Target, a universal stress protein from Anaerolineae (possibly one domain of it): MIKKILVSLDGSQLAEKALPYAQLLAQKFEAELVLVRVLHLSSDFAGGIPGIGIVREQVIRERVEAKSYLDRVLLQLRSMRLSAHAIIMDVHPTAEAIVDLAAEEAVDLIVISTHGRSGLSRWIYGSVASKVLQYAPCPVFLVRASESAKRFAV
Starting binder, a nanobody (VHH): QVQLQESGGGLVQPGGSLRLSCAASGLSIKYSLMSWYRQAPGKERELVATTLGGGIITQYADSVKGRFTISRDNAKNTVSLQMNSLKPEDTAVYYCNLLRTRDTGLYDYWGQGTQVTVSS

Residues are numbered sequentially along each chain, not by an antibody scheme. Both structures and outcomes were computed: a model predicted each complex, its interface score decided the result, and no binding was measured.

The site on the target combined a greasy surface with charge. One helix offered V55, R56, V59, I60, R63 and K67, and another E96, A97 and D100. Strand residues A86 to M89 lay between loops that included L41, I49 to G53, and D90 to P93. In the starting model, the binder's K30 formed a salt bridge with the target's D100, while Y37, N97 and D108 all engaged R56. L47, T50 and Q59 packed against I52, and the CDR3 residues T101 to L106 ran along R63.

Each round tested one or two edits on the best design so far, called the reference.

### Round 1: Y31K and I57V

Y31, in CDR1, packed against the target's M89 and V91. I57, in CDR2, packed against L41. The edits put a lysine at 31 and a slightly smaller greasy residue at 57.

The modelled interface deteriorated badly, and the reference stayed as it was. No reliable placement emerged for the pair, so there were no new contacts to interpret, and the loss could not be assigned to either edit.

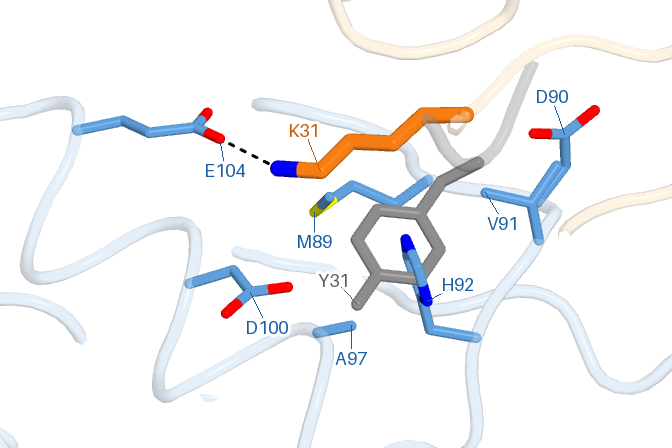
Close-up of Y31K near the target's M89, V91 and D100, with the old side chain gray, the new one orange and target residues blue. These views use one predicted model apiece and draw its polar contacts as dashes; the description keeps to bonds found in a majority of the models.

### Round 2: T50E and G105E

T50, in CDR2, packed against the target's I52. G105, in CDR3, had only a backbone H-bond to R63. Both edits introduced an acid.

The modelled interaction got stronger, and both edits were carried forward. E50 kept its packing on I52, and its side chain gained an H-bond to the backbone of the target's G53. E105 formed a salt bridge with K67. Opposite charge probably helped at 105, but the two contributions were not separated.

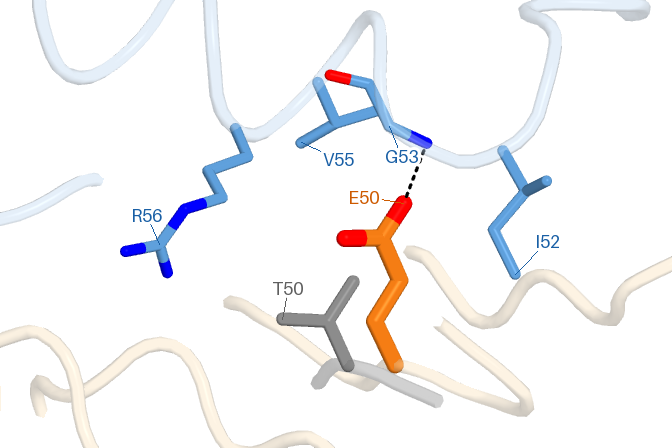
Close-up of T50E beside the target's I52 and G53.

### Round 3: E50T and D103S

E50 held I52 and the backbone of the target's G53. D103, in CDR3, paired backbone to backbone with I88. This round returned 50 to threonine and put a small, neutral serine at 103.

The variant scored below the reference, which was kept. T50 had only slight contact with I52, and S103 made its backbone H-bond to R63 instead of I88. Losing the glutamate's H-bond was a plausible part of the cost, though D103S may have contributed.

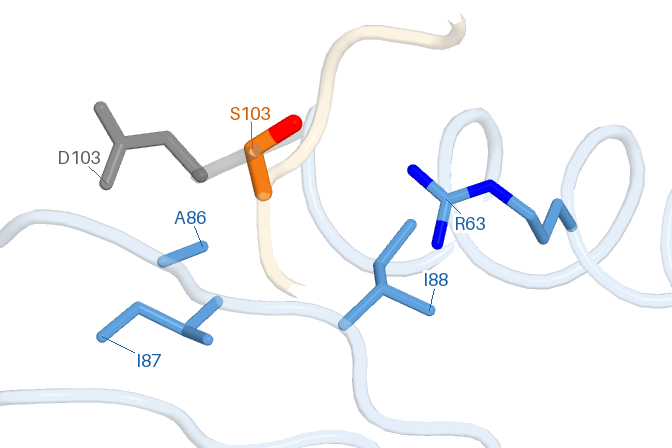
Close-up of D103S near the target's R63 and I88.

### Round 4: L52V and R100G

L52, in CDR2, packed against the target's V91, and R100, in CDR3, had a marginal contact with D90. The edits shortened one side chain and removed the other.

Predicted binding was essentially unchanged, and the reference stayed. V52 packed against D90, while G100 sat at the edge of R63. Y31 lost an H-bond to D100, but K30 gained a salt bridge with the target's E104. R100 had contributed little contact to lose, which may be why its removal was tolerated.

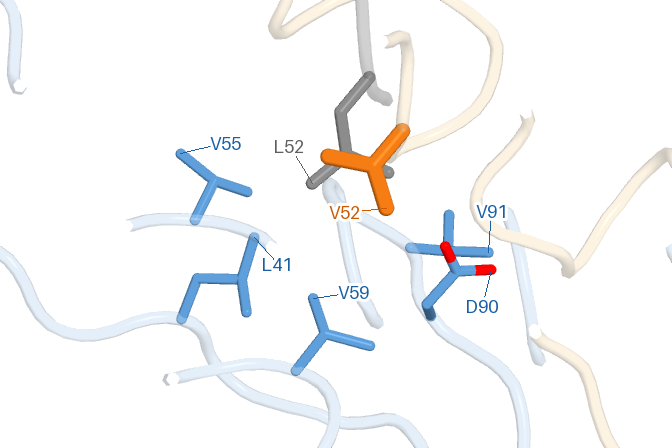
Close-up of L52V near the target's V55, D90 and V91.

### Round 5: I56F and L106Y

I56, in CDR2, lightly contacted the target's P93. L106, in CDR3, packed against R63. Both became larger and aromatic.

These edits were predicted to destabilize the complex, so neither was kept. F56 packed against H92, and Y106 reached I60 with an H-bond to R56. The individual contacts looked reasonable and did not explain the loss; the added bulk may have fitted poorly.

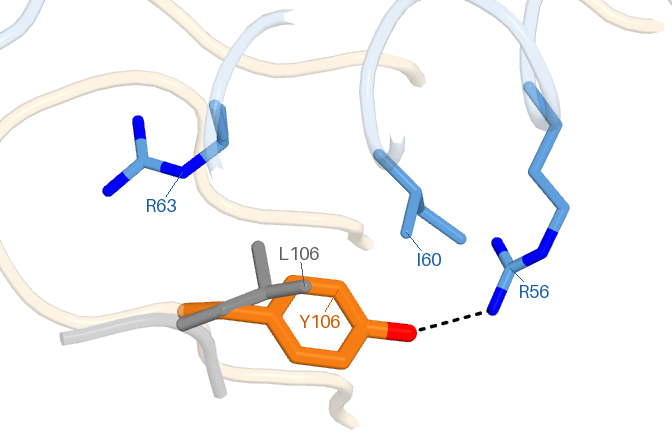
Close-up of L106Y near the target's R56, I60 and R63.

### Round 6: K30N and G53V

K30, in CDR1, formed a salt bridge with the target's D100. The binder's own G53, in CDR2, lay lightly against V91 and H92. The edits removed a positive charge and added a branched side chain.

The modelled interface deteriorated, and the reference was retained. N30 had no lasting contact with the target, while V53 packed against H92. The lost charge pairing with D100 was a likely contributor, but the effect of G53V remained unknown.

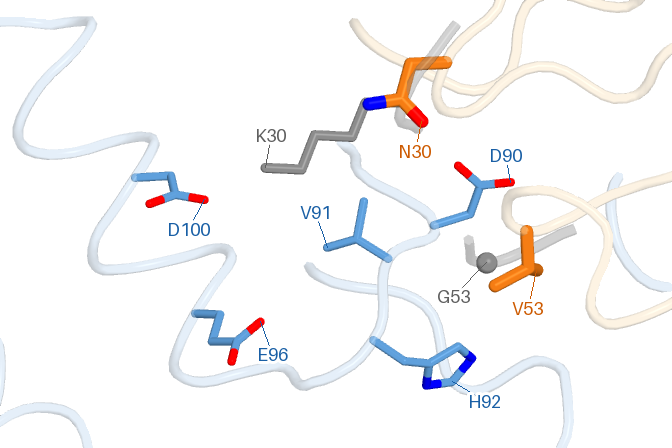
Close-up of K30N and G53V near the target's H92, E96 and D100.

### Round 7: R102Q

R102, in CDR3, had no lasting contact with the target in the reference. Glutamine kept the side chain polar but removed its charge.

Predicted binding was weaker, and R102 stayed. Q102 only grazed A86. Nearby, T101 lost its packing on I88, and D103 lost its backbone pairing with the same residue. Contacts at 102 itself did not explain the drop; disturbed packing around I88 may have played a part.

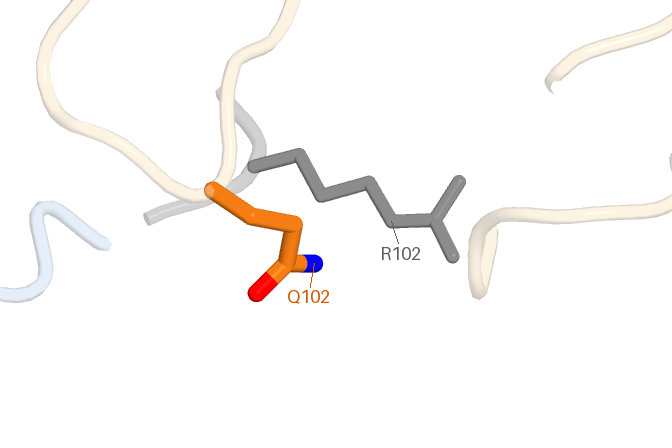
Close-up of R102Q, with no target residue near enough to be drawn.

### Round 8: Y31R

Y31 packed against the target's M89, A97 and D100 and formed an H-bond with D100. Arginine replaced the aromatic ring with a long, positively charged side chain.

The variant scored about level with the reference, so the tyrosine was kept. R31 packed against M89 and V91 and formed a salt bridge with the target's E104. That charge pairing may have made up for the lost tyrosine contacts.

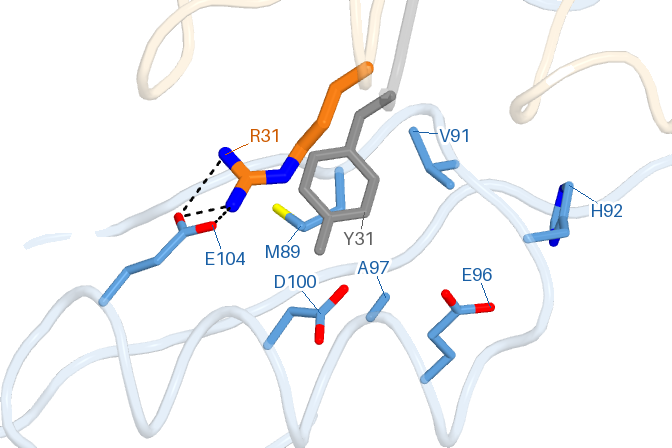
Close-up of Y31R among the target's M89, V91, D100 and E104.

### Round 9: T101I and D103E

T101 packed against the target's R63 and I88 and made H-bonds to D90 through both its backbone and side chain. D103 paired with I88 through its backbone. One edit made 101 greasy; the other lengthened the acid at 103.

The pair scored above the reference, and both edits were carried forward. I101 gave up the H-bonds but packed against R63, I88 and D90. E103 kept the backbone pairing. Greasy contact with I88 may have favored isoleucine, although the share of each edit was not resolved.

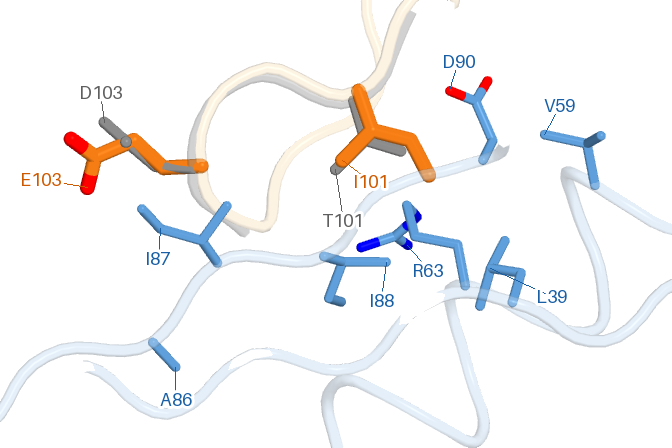
Close-up of T101I and D103E near the target's R63, I88 and D90.

### Round 10: L99K

L99, in CDR3, packed against the target's R56. Lysine exchanged a greasy side chain for a positively charged one.

The modelled interaction became much weaker, and L99 stayed. The model gave no dependable placement for this variant. Like charges near R56 offered a plausible reason.

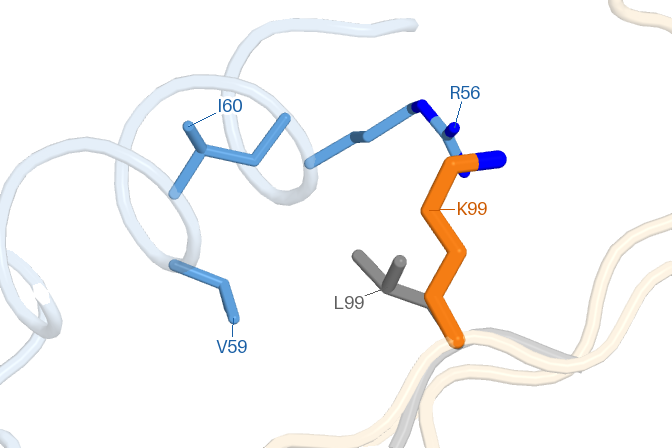
Close-up of L99K near the target's R56, V59 and I60, with the variant laid onto the reference pose.

### Round 11: Y31D and E103L

Y31 packed against the target's M89, V91 and D100, with an H-bond to D100. E103 paired with I88 through its backbone. The edits placed an acid at 31 and removed one at 103.

The pair was predicted to destabilize the complex severely, and the reference stood. D31 kept only an H-bond to H92. L103 retained the backbone pairing with I88 and added a backbone H-bond to R63. An acid facing the target's E96 and D100 would be expected to suffer repulsion, but E103L may also have cost something.

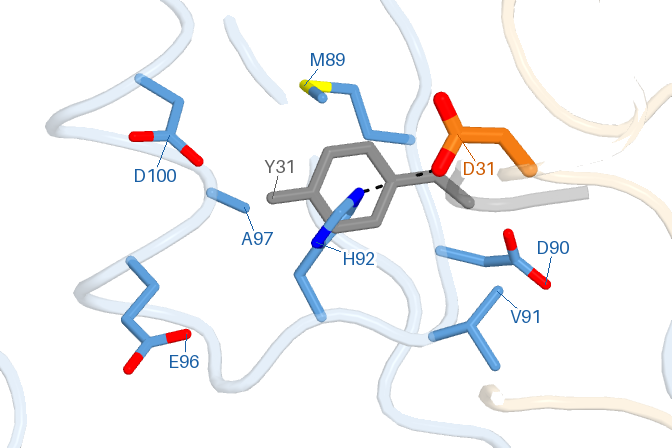
Close-up of Y31D near the target's H92, E96 and D100.

### Round 12: L99P

L99 still packed against the target's R56. Proline remained nonpolar but was smaller and more rigid.

The result fell below the reference, and the leucine was kept. P99 made only glancing contact with R56 and D90. K30 also lost its salt bridge with D100. The reduced side-chain contact at 99 probably hurt.

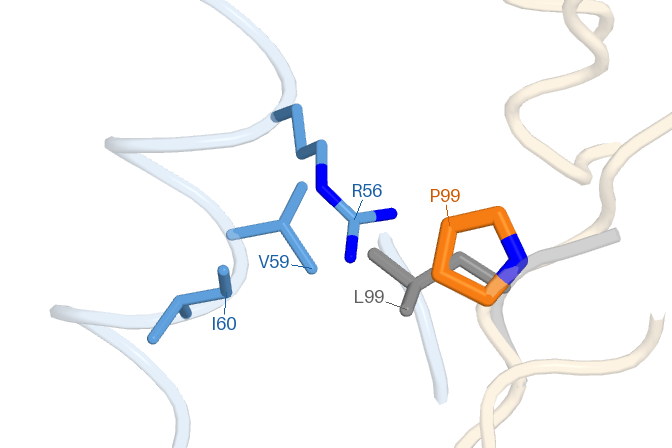
Close-up of L99P near the target's R56, V59 and I60.

### Round 13: L33Q

L33, in CDR1, packed against the target's R56. Glutamine was similar in size but polar.

The modelled interface improved, and Q33 was carried forward. It packed against D90 and formed an H-bond with it, while Y37 regained an H-bond to R56. A polar side chain suited the charged D90 better than leucine could, and here the gain belonged to a single edit.

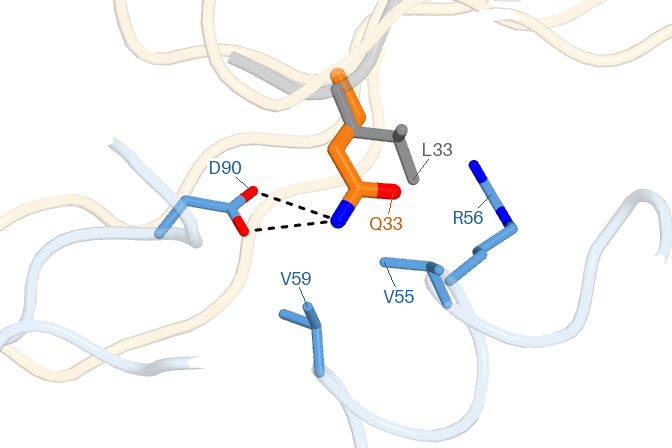
Close-up of L33Q near the target's R56 and D90.

### Round 14: K30S and E50T

K30 formed salt bridges with the target's E96 and D100. E50 packed against I52 and held the backbone of the target's G53. Both edits replaced a charged side chain with a small, neutral one.

Predicted binding was far weaker, so both charges stayed. S30 had no lasting contact, and T50 only skimmed I52. The lost charge pairs and H-bond plausibly added up, though their shares were unknown.

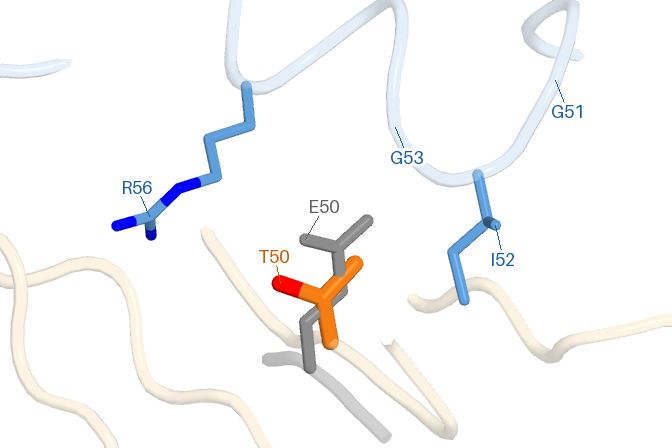
Close-up of E50T near the target's I52 and G53.

### Round 15: Y31F and T104D

Y31 packed against the target's M89, H92, A97 and D100, with an H-bond to D100. T104, in CDR3, packed against K67, A86 and I88 and had a backbone H-bond to R63. The edits removed a hydroxyl and added an acid.

The variant scored far below the reference, which was unchanged. F31 kept the packing but lost the H-bond. D104 kept its backbone H-bond but lost its packing. A charged side chain probably suited nonpolar A86 and I88 poorly, but the cost of Y31F was not isolated.

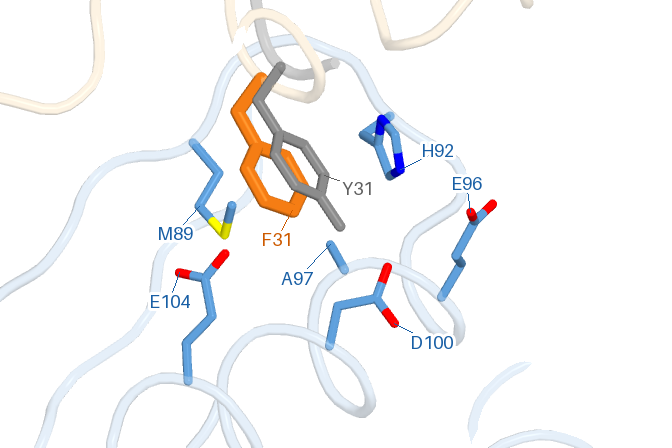
Close-up of Y31F near the target's M89, H92 and D100.

### Round 16: Q33W and L99W

Q33 packed against and H-bonded to the target's D90, and L99 packed against R56. Both became large and aromatic.

The modelled interaction got weaker, and neither tryptophan was kept. W33 packed against V55 and R56; W99 covered R56, V59 and I60. More greasy contact did not rescue the pair, perhaps because the polar interaction with D90 was gone.

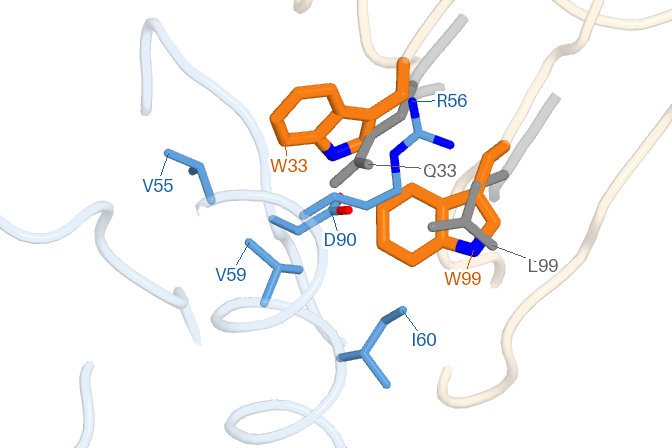
Close-up of Q33W and L99W near the target's R56, V59, I60 and D90.

### Round 17: E50T and L99F

E50 held I52 and the backbone of the target's G53, while L99 packed against R56. The edits shortened 50 and put an aromatic ring at 99.

The modelled interface deteriorated sharply, and the reference held. T50 again had little contact with I52. F99 packed against R56 and I60, but T104 lost its packing on A86 and I88. Losing the glutamate's H-bond was a likely factor, with L99F as a possible second.

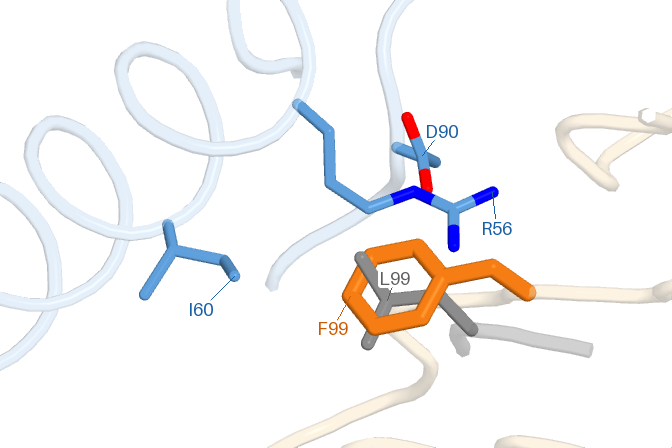
Close-up of L99F near the target's R56 and I60.

### The best design

The best design carried L33Q, T50E, T101I, D103E and G105E, and was predicted to bind far more strongly than the start.

Best binder: QVQLQESGGGLVQPGGSLRLSCAASGLSIKYSQMSWYRQAPGKERELVAETLGGGIITQYADSVKGRFTISRDNAKNTVSLQMNSLKPEDTAVYYCNLLRIRETELYDYWGQGTQVTVSS

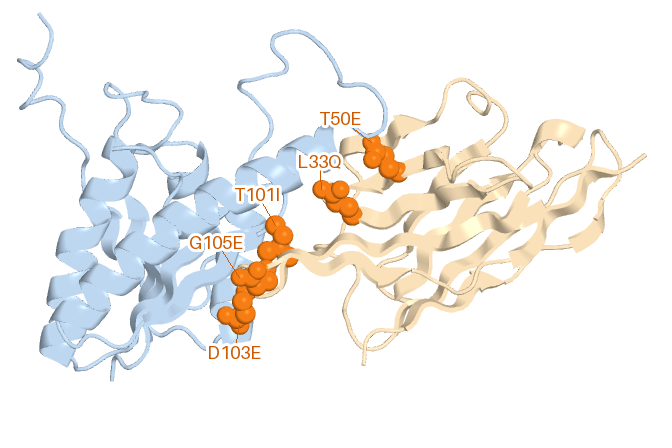
The whole complex, with the target pale blue, the binder pale orange and the side chains that differ from the start shown as orange spheres.

### What this target wanted from a binder

The predictions favored charge and polarity matched to each part of the site. Position 33 gave the clearest gain: glutamine, tested alone, suited D90 better than leucine. At 50, glutamate was favored for reaching I52 and the backbone of the target's G53; all three returns to threonine lost, though always beside another edit. Glutamate at 105 faced R63 and K67, but was never tested alone.

Near the acidic E96 and D100, lysine at 30 was favored over asparagine or serine, again only in paired tests. At 31, tyrosine and arginine scored about the same, while the pairs containing lysine, aspartate or phenylalanine fell far behind.

Leucine was the best choice tried at 99. Lysine and proline lost on their own, and tryptophan and phenylalanine lost in pairs. Isoleucine at 101 and glutamate at 103 were favored together, and threonine at 104 fitted beside A86 and I88. R102 was worth keeping even though its contacts did not show why.

The predictions advised against positive charge beside R56, and gave reason for caution about acids near E96 and D100 and about extra aromatic bulk at 33, 56, 99 and 106.